# Fitting an Antibody to an Oily, Acidic Helix

## The site and the starting antibody

The target is a STAS/SEC14 domain-containing protein from Pseudomonadota. Its binding site poses a mixed chemical problem. One helix offers the oily residues Val87, Leu90 and Ala91, but it also carries the acids Glu88, Glu94 and Glu98. Nearby lie a base, Lys101, and another acid, Asp108. A binder has to cover the oil without leaving charges buried and unpaired.

The binder is an antibody variable region with a heavy chain (HC) and a light chain (LC), whose binding loops are called H1 to H3 and L1 to L3. Residues are numbered sequentially along each chain. All structures and outcomes here were computed by a structure prediction model; no assay measured any binding.

Target sequence: MAHSSIWETDGLYRKFSGDISGYEILQSNIELQGDARFKNIEYVINDFTDVTSHSVEVVHTEAYASTDQIVSHTKHRLKIALVVPQVEMLALAENYCELMKGQLFECDIFRSLEQARSWLER

Starting antibody, the first working design: VH: QVQLVESGGGSVQPGRSLRLSCEASGFTFSDSLMHWVRQPPGKGLEWVSSILDSGSKTAYADSVKGRFTISRDNARNSLYLQMNSLRLEDTAFYYCAKGADPNVNSYAGLNYWGQGTLVTVSS VL: QSVLTQPPSASGTPGQRVTISCSGSSSNIEYMGFYWYQQLPGTAPKLLIYRSDKRASGVPDRFSGSRSGTSASLAISGLRSEDEADYYCAALEDPSTNARVFGTGTKVTVL

The two are predicted to dock like this:
């Protein structure tokens, strides 16, 4: 398991580490969306700081965006913060946020956890 | 204040070489993705090359691949472009550019540009 | 080799709205953010819009960007004489090759 989840008062903090795959992220998203607490949170932080390698491709970011778009129709507003310090992952993060434009889920990209928490006001 | 200052431009004959330099200040150079972009006089912008913050990965436009080499010296806050086997179509202003500062989170954006240095290739 | 095609020119009178299109030919561009640059005569380009619809620091809100598929649009509302410049769109062509592309450029004239 190359990620961990910590439920906070109003949100979720997920930290990915080591070598991650597009399937691992998709599976984690499915588990999150099925959790009873999900509809009550206001934000998710996806922290990729400790990721050393990955096999994520555009087809995976399309899957994440498609499933998140479906879930957003629950009228649940959600802020999604992507913490991506690695330059080589920024293009995929940018792709995901571009696909999410115009949805109830608001997405943005940060180079540090501190910047993400400032944006969330948490 | 971010500053990028290009140098090393000039007039050369086809087949010769030039080395461009870009001196950077006002930011942490070793944390930045750096780029070369050119513009032939009176024409549009053309991306030439990019280099990661560590220098471990580079990318080149097809038009310069195999002839140009981007490099950086993080201890000297300097970016370089070695241009070999120059052709007439390489005549352009060459700009040094850097991506967003930490508060502008984009991969492809070029927030800061130098003033450019002119390279003229002519017989 | 991807191309971002722009109209070569656009014009308007002061106060009007001018829209510049940017059309991509590659499916990879469909999923990437678009960038817009203004180049005043004799100067280096200036970033106006990043990630399709976000204004760079210090850019007036009369500049706005949008996208639809592999196409993007820059709008200048309340056109002013100082907006007379060349405008370029740009995008990341292919994340795997890290290749970038600039649009063909549009000269905006204020009549």
């Amino acid at each position: 398991m190359a990620h961990s989840s910590i439920w906070e008062t109003d949100g979720l903090y997920r930290k990915f580490s080591g070598d991650i795959s597009g399937y691992e992220i998709l599976q984690s998203n499915i588990e999150l969306q099925g959790d009873a607490r999900f509809k009550n949170i206001e934000y998710v932080i996806n922290d990729f700081t400790d990721v050393t390698s990955h096999s994520v491709e555009v087809v995976h970011t399309e899957a994440y965006a498609s499933t998140d778009q479906i879930v957003s129709h629950t009228k649940h507003r959600l802020k999604i913060a992507l913490v991506v310090p690695q330059v080589e992952m920024l293009a995929l993060a940018e792709n995901y946020c571009e696909l999410m434009k115009g949805q109830l889920f608001e997405c943005d990209i940060f180079r540090s956890l501190e910047q993400a928490r400032s944006w969330l006001e948490r | 204040q971010v500053q990028l200052v290009e140098s090393g431009g000039g007039s050369v004959q086809p087949g010769r070489s030039l080395r461009l330099s870009c001196e950077a200040s006002g930011f942490t150079f070793s944390d930045s993705l750096m780029h070369w972009v050119r513009q032939p006089p009176g024409k549009g912008l053309e991306w030439v090359s990019s280099i990661l913050d560590s220098g471990s990965k580079t990318a080149y436009a097809d038009s310069v691949k195999g002839r140009f080499t981007i490099s950086r010296d993080n201890a000297r806050n300097s970016l370089y472009l070695q241009m070999n086997s120059l052709r007439l179509e390489d005549t352009a202003f060459y700009y040094c550019a850097k991506g967003a500062d930490p508060n502008v989170n984009s991969y492809a954006g070029l927030n800061y540009w130098g003033q450019g240095t002119l390279v003229t290739v002519s017989s | 080799q991807s191309v971002l095609t722009q109209p070569p020119s656009a014009s308007g009178t002061p106060g009007q709205r001018v829209t510049i299109s940017c059309s991509g030919s590659s499916s990879n561009i469909e999923y990437m953010g678009f960038y817009w640059y203004q180049q005043l005569p004799g100067t280096a380009p200036k970033l106006l819009i990043y990630r399709s619809d976000k204004r760079a620091s210090g850019v007036p809100d009369r500049f706005s960007g949008s996208r639809s598929g592999t196409s993007a649009s820059l709008a200048i509302s309340g056109l002013r004489s100082e907006d007379e410049a060349d405008y370029y769109c740009a995008a990341l062509e292919d994340p795997s090759t890290n290749a970038r592309v600039f649009g063909t450029g549009t000269k905006v004239t204020v009549l």

## Loops H3, L1, L2 and L3 across the helix

The first mutant combined HC N103K and HC N105K in H3, LC R51G in L2 and LC P95N in L3. With these mutations, binding was predicted to come out far weaker than for the working design, which stayed unchanged. HC Asn105 had bonded to the backbone of the target's Ile109, and LC Arg51 had paired with its Asp108. The mutant could not be placed reliably, so its contacts are unknown. Losing the arginine's charge may have hurt, but four changes came together and none can be singled out.

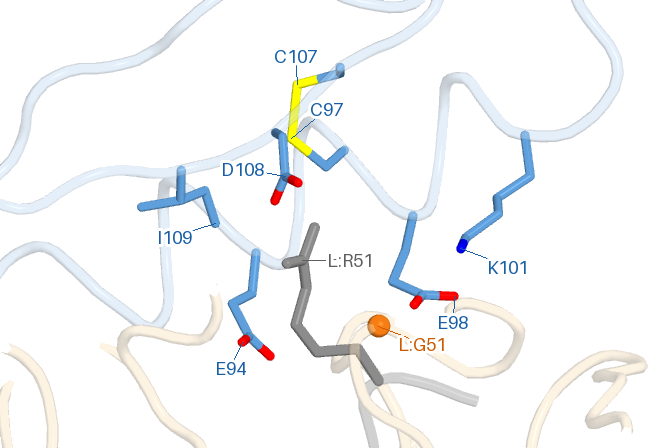
LC R51G near the target's Glu94, Lys101, Asp108 and Ile109, with the old side chain in gray, the new one in orange and target residues in blue. Throughout, dashed lines are the polar contacts of just the one model drawn; some don't hold up in repeat predictions, and the text doesn't count them.

The next mutant carried HC P102G and HC S106E in H3, with LC Y31H and LC M32L in L1. The interaction made by this variant was predicted to lose a great deal of strength against the working design, which was kept. Before the change, the backbone of HC Pro102 bonded to the target's Gln115, while LC Tyr31 covered Leu99 and LC Met32 lay against Asn95. HC Ser106 only grazed Glu94. A glutamate there may have met repulsion from that acid, though without a trustworthy pose this remains a guess about one change of four.

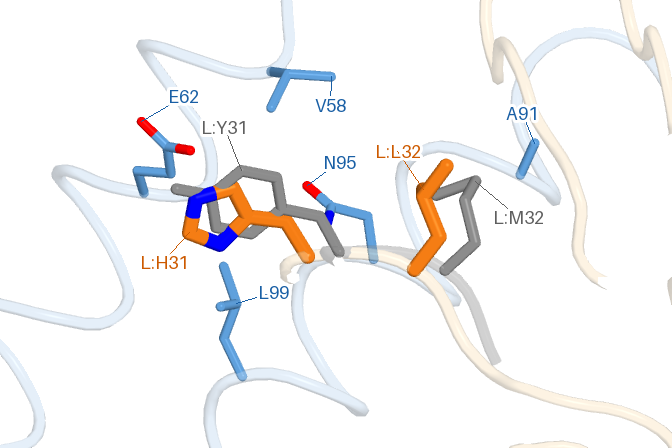
LC Y31H and LC M32L beside the target's Asn95 and Leu99.

HC Y107E changed a single H3 residue. Probably, by the model's estimate, it left the binder holding the target about as tightly, and the working design kept its tyrosine. HC Tyr107 had covered the target's Val87, Leu90 and Ala91, with a backbone hydrogen bond to Glu94. The glutamate kept only the contact with Leu90. Meanwhile LC Pro95 settled against Ala91 and Leu92, which may have made up for the loss.

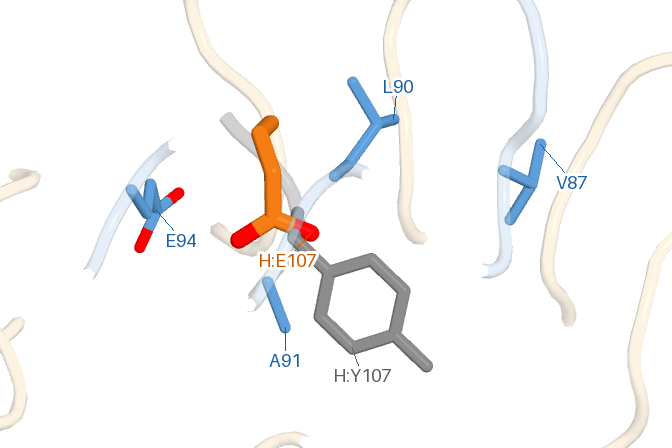
HC Y107E near the target's Val87, Leu90, Ala91 and Glu94.

Another mutant joined HC D31E in H1, HC D53N in H2, HC A108L in H3 and LC G33S in L1. For binding to the target, this set was predicted to be beneficial, and all four mutations were carried forward. HC Ala108 had only brushed Glu94, whereas HC Leu108 lay against Leu90, Ala91 and Glu94. HC Asn53 newly met Val87, and HC Glu31 came lightly within reach of it. LC Ser33 stayed a light neighbor of Glu98 and now also of Glu94. Some contacts were lost, including HC Asn105 on Ile109 and the HC Tyr107 backbone bond to Glu94. The larger oily side chain at HC 108 suits the oily helix face, but the gain belongs to the set.

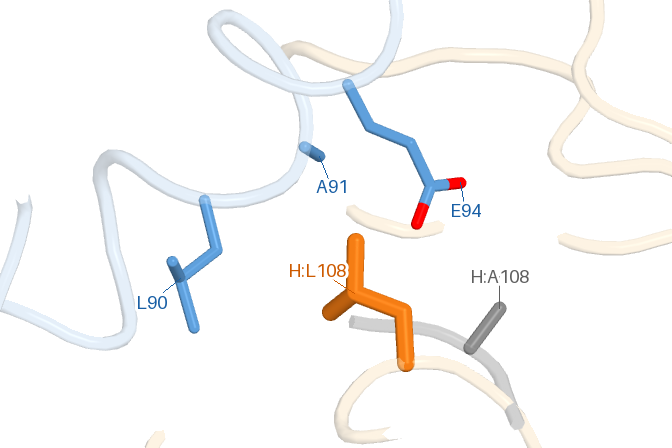
HC A108L near the target's Leu90, Ala91 and Glu94.

## Loop L3 and loop H2

LC S96I put an oily residue into L3. Computationally, the binder carrying it bound comparably to the working design, which was left as it was. LC Ser96 had made only light contact with the target's Glu57, Val58 and Leu92; the isoleucine rested firmly on Leu92. At the same time HC Leu33 lost its contact with Val87, so one oily contact may simply have been exchanged for another.

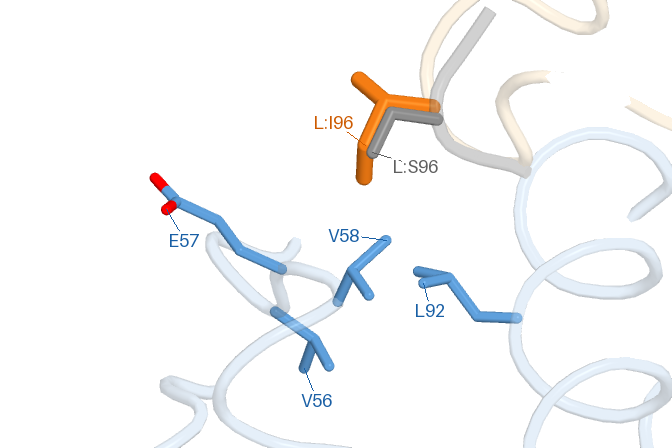
LC S96I near the target's Glu57, Val58 and Leu92.

HC L52K placed a positive charge in H2. Carrying it, the binder formed a predicted interaction far weaker than that of the working design, so the leucine remained. HC Leu52 had rested on the target's Glu88, and the lysine kept only a glancing contact there. Opposite charges should attract, so the contacts do not explain so large a drop. One inference is that the lysine's charge was costly to bury.

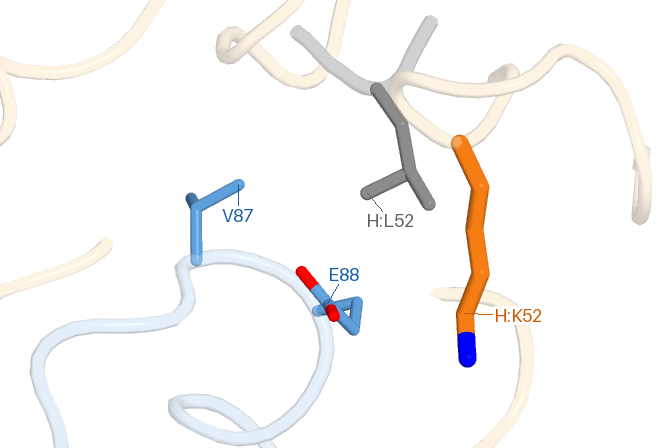
HC L52K near the target's Val87 and Glu88.

## Loops L1 and L2 around the acids

The next mutant combined HC N53V in H2, LC Y31A and LC S33K in L1, and LC S52N in L2. With these four, binding was predicted to come out far weaker than for the working design, and none was kept. HC Asn53 had touched the target's Val87. LC Tyr31 had covered Val58 and Asn95 and held Asn95 through a backbone bond, while LC Ser52 bonded to Glu98. LC Ser33 had lain lightly by Glu94 and Glu98, where a lysine might look attractive on charge alone. No dependable pose emerged, so the cause cannot be assigned.

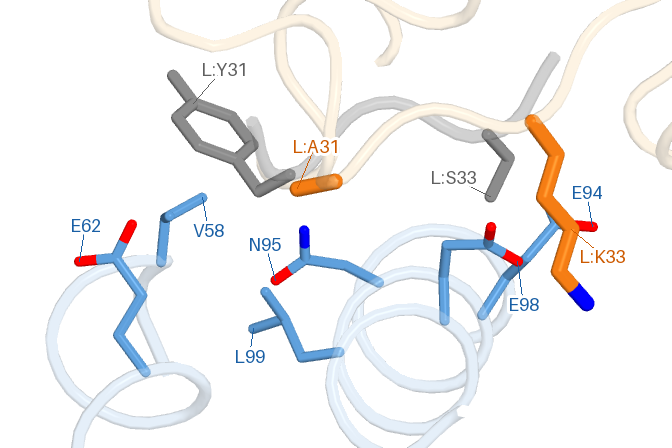
LC Y31A and LC S33K near the target's Val58, Glu94, Asn95 and Glu98.

LC R51Y replaced a single L2 residue. The interaction made by this variant was predicted to lose much of its strength against the working design, which kept its arginine. LC Arg51 had paired with the target's Asp108, lain along Glu94 and Ile109, and bonded to Lys101 through its backbone. The model gave no clear placement for the tyrosine. Tyrosine carries no positive charge to answer Asp108, which probably contributed.

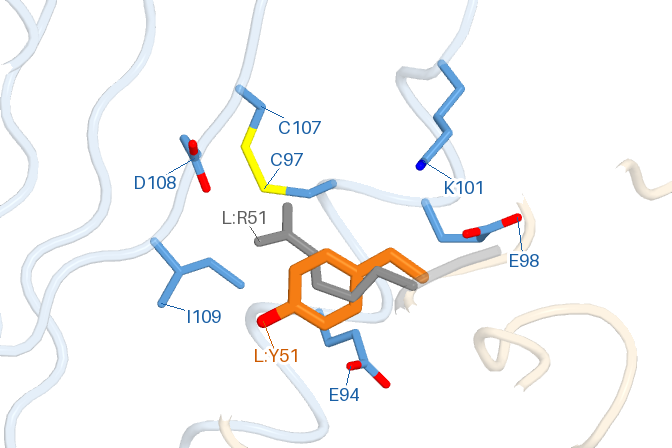
LC R51Y near the target's Glu94, Lys101, Asp108 and Ile109.

## The heavy-chain loops over the oily face

HC L108Y tested an aromatic ring in H3. Probably, by the model's estimate, it left the binder holding the target far less tightly, and the leucine stayed. HC Leu108 had covered the target's Leu90, Ala91 and Glu94; where the tyrosine would sit was unclear. Its larger, partly polar side chain may not have fitted the space that leucine filled.

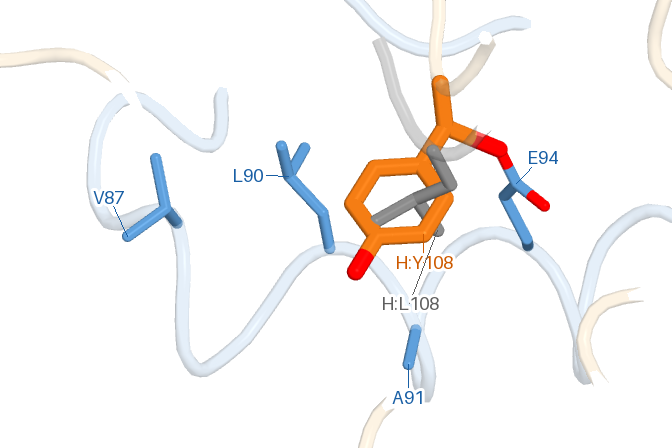
HC L108Y near the target's Leu90, Ala91 and Glu94.

HC L52I swapped one oily H2 residue for another of equal size. For binding to the target, it was predicted to be inconsequential, and the working design did not change. The isoleucine lost the leucine's contact with Glu88 and made no lasting one of its own. That contact therefore seems to matter little by itself, while an uncharged side chain appears acceptable here.

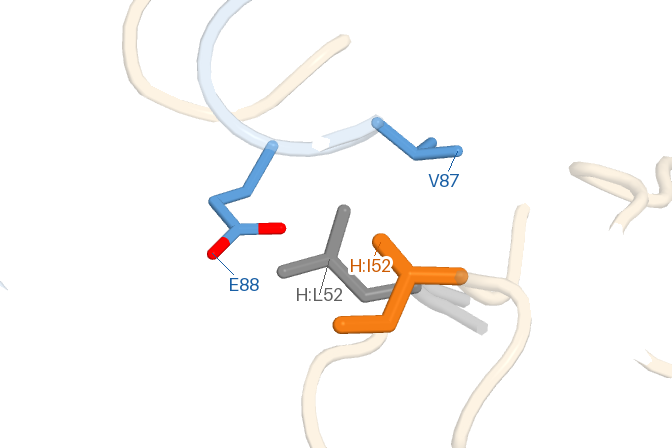
HC L52I near the target's Val87 and Glu88.

The next mutant brought together HC L52F in H2, LC Y35T in L1, and LC S96T and LC N98R in L3. Computationally, the binder carrying them bound very unfavorably compared with the working design, which was retained. LC Tyr35 had bonded to the target's Glu94, and the smaller threonine may not have replaced that bond. LC Ser96 and LC Asn98 had made only light contacts, the latter with Ala91. No reliable pose was found, and the four effects cannot be separated.

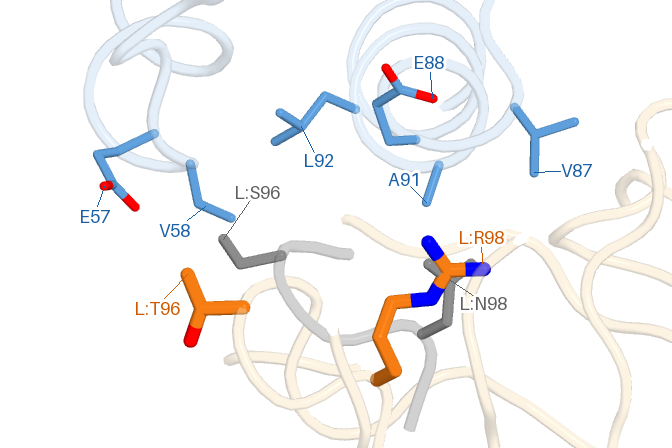
LC N98R and LC S96T laid onto the earlier design's pose, near the target's Glu57, Val58, Ala91 and Leu92.

## Loop L1 at Asn95 and loop H3 at Leu90

LC Y31N shortened an L1 side chain. Carrying it, the binder formed a predicted interaction that matched that of the working design, where tyrosine remained. The backbone bond to the target's Asn95 survived. The asparagine gave up Val58 but met Leu99, so little may have changed overall.

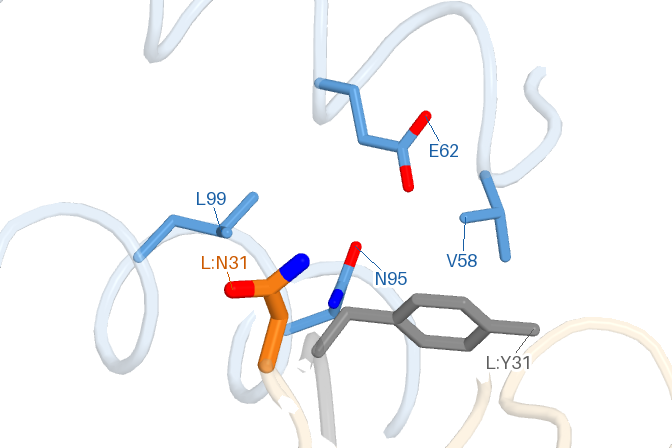
LC Y31N near the target's Val58, Asn95 and Leu99.

HC L108K put a charge into H3. With it, binding was predicted to come out far weaker than for the working design, and the leucine was kept. That leucine had covered Leu90 and Ala91 and touched Glu94. The lysine had no trustworthy pose. Its charge might have suited Glu94, but was probably a poor match for the oily neighbors.

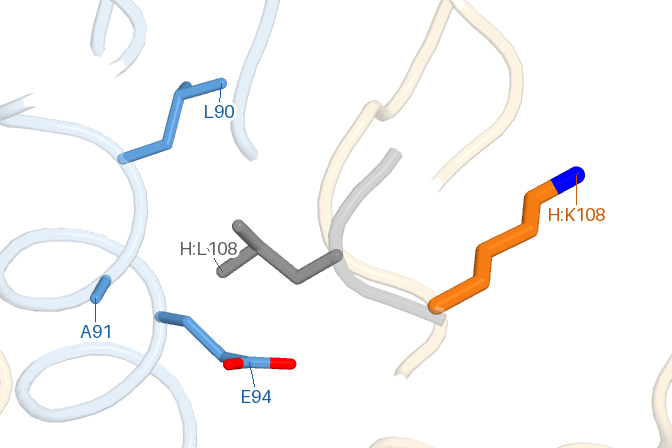
HC L108K near the target's Leu90, Ala91 and Glu94.

LC Y31G removed the L1 side chain altogether. The interaction made by this variant was predicted to gain strength over the working design, so the glycine was carried forward. The contacts with Val58 and Asn95 made by the tyrosine's side chain disappeared, yet the backbone bond to Asn95 remained. The bulk at this position was evidently dispensable in the model, though the contacts do not show why removing it helped.

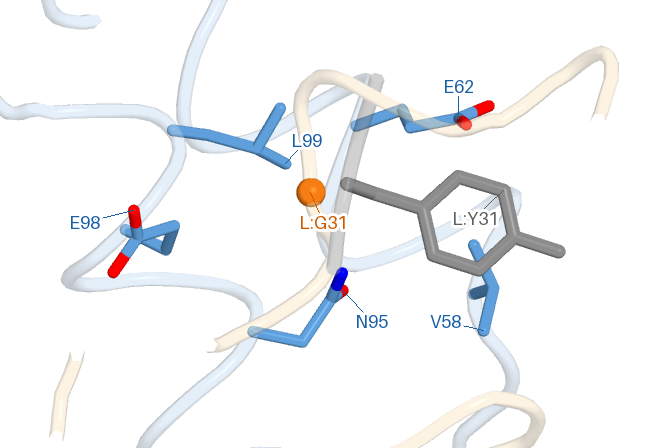
LC Y31G near the target's Val58, Asn95 and Leu99.

## Loops L3 and L2, from Ala91 to Asp108

LC L92I made a subtle change of shape in L3. Probably, by the model's estimate, it left the binder holding the target more tightly, and the isoleucine was carried forward. Both side chains rested on Ala91. Elsewhere, LC Arg67 gained a bond to the backbone of Glu98, and LC Ser96 gained one to Glu57. These polar contacts may account for the improvement better than the unchanged oily one.

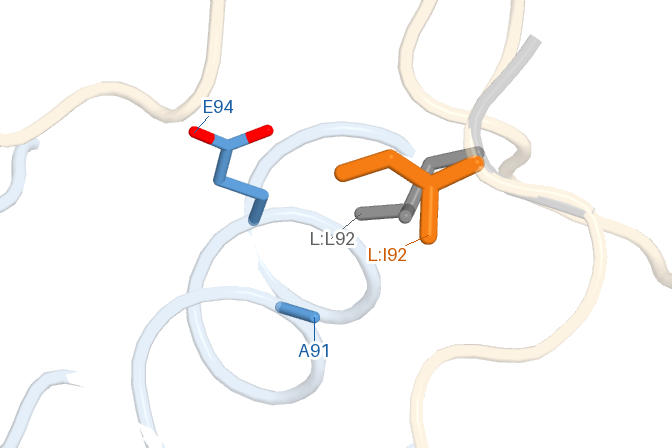
LC L92I near the target's Ala91 and Glu94.

LC R51I returned to L2 with an oily side chain. For binding to the target, it was predicted to be very harmful, and the arginine stayed. The isoleucine touched Glu94 and Glu98 but lost the pairing with Asp108, the contact with Ile109 and the backbone bond to Lys101. HC Tyr107 gained contacts with Ile109, and these did not compensate. Leaving Asp108 without its partner is a likely cost.

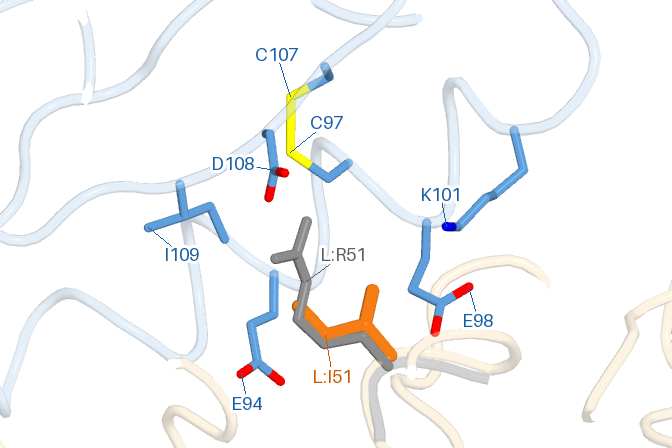
LC R51I near the target's Glu94, Glu98, Lys101, Asp108 and Ile109.

Another mutant combined HC S54T in H2, LC M32R in L1, and LC S96L and LC N98Y in L3. Computationally, the binder carrying them bound unfavorably compared with the working design, which stood. There were gains: LC Arg32 bonded to Asn95, and LC Tyr98 bonded to the backbone of Val87 and Glu88. HC Thr54, like the serine before it, made no lasting contact. LC Leu96 met Leu92 but gave up the bond to Glu57, and the backbone bonds from LC Glu30 and LC Gly31 to Asn95 were lost. Those lost polar contacts may have outweighed the new ones.

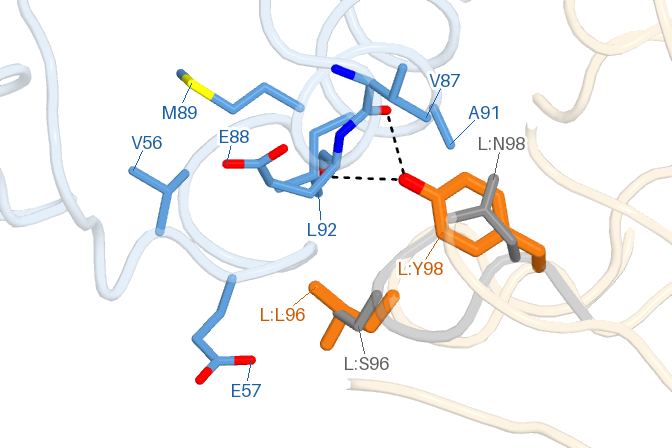
LC N98Y and LC S96L near the target's Glu57, Val87, Glu88, Ala91 and Leu92.

## The finished interface

The overall best was the working design that included LC L92I. It also carried HC D31E, HC D53N, HC A108L, LC G33S and LC Y31G, and its predicted binding was far stronger than the starting antibody's.

Final antibody: VH: QVQLVESGGGSVQPGRSLRLSCEASGFTFSESLMHWVRQPPGKGLEWVSSILNSGSKTAYADSVKGRFTISRDNARNSLYLQMNSLRLEDTAFYYCAKGADPNVNSYLGLNYWGQGTLVTVSS VL: QSVLTQPPSASGTPGQRVTISCSGSSSNIEGMSFYWYQQLPGTAPKLLIYRSDKRASGVPDRFSGSRSGTSASLAISGLRSEDEADYYCAAIEDPSTNARVFGTGTKVTVL

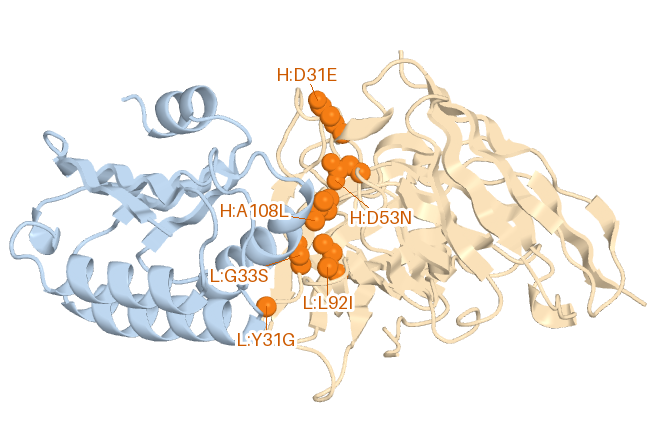
The whole final complex, with the target in pale blue, the binder in pale orange and the side chains that differ from the start as orange spheres.

## What this target wants from a binder

The predictions favored arginine at LC 51, where it can pair with the target's Asp108. Tyrosine and isoleucine each did far worse there on their own. They also favored leucine at HC 108, against Leu90 and Ala91; tyrosine and lysine both failed badly in the model. Leucine's advantage over the original alanine was seen only within a winning set.

At HC 52, an uncharged aliphatic residue was preferred: leucine and isoleucine were equivalent, while lysine is best avoided. Phenylalanine was never tested alone. At LC 31, small was better. Glycine led, asparagine merely equaled tyrosine, and the backbone bond to Asn95 persisted in all three. At LC 92, isoleucine was favored over leucine beside Ala91.

Other positions were more forgiving or less certain. HC 107 accepted tyrosine or glutamate in the starting antibody, and LC 96 accepted serine or isoleucine before LC 92 changed. LC Tyr35, Ser52, Asp53 and Arg67 answer Glu94, Glu98, Lys101 and Glu98 respectively in the final model. Keeping them is sensible, but no mutation tested any of them alone. In short, the predictions favor fitted oily side chains over the helix, a charge partner for Asp108, and no added bulk at LC 31.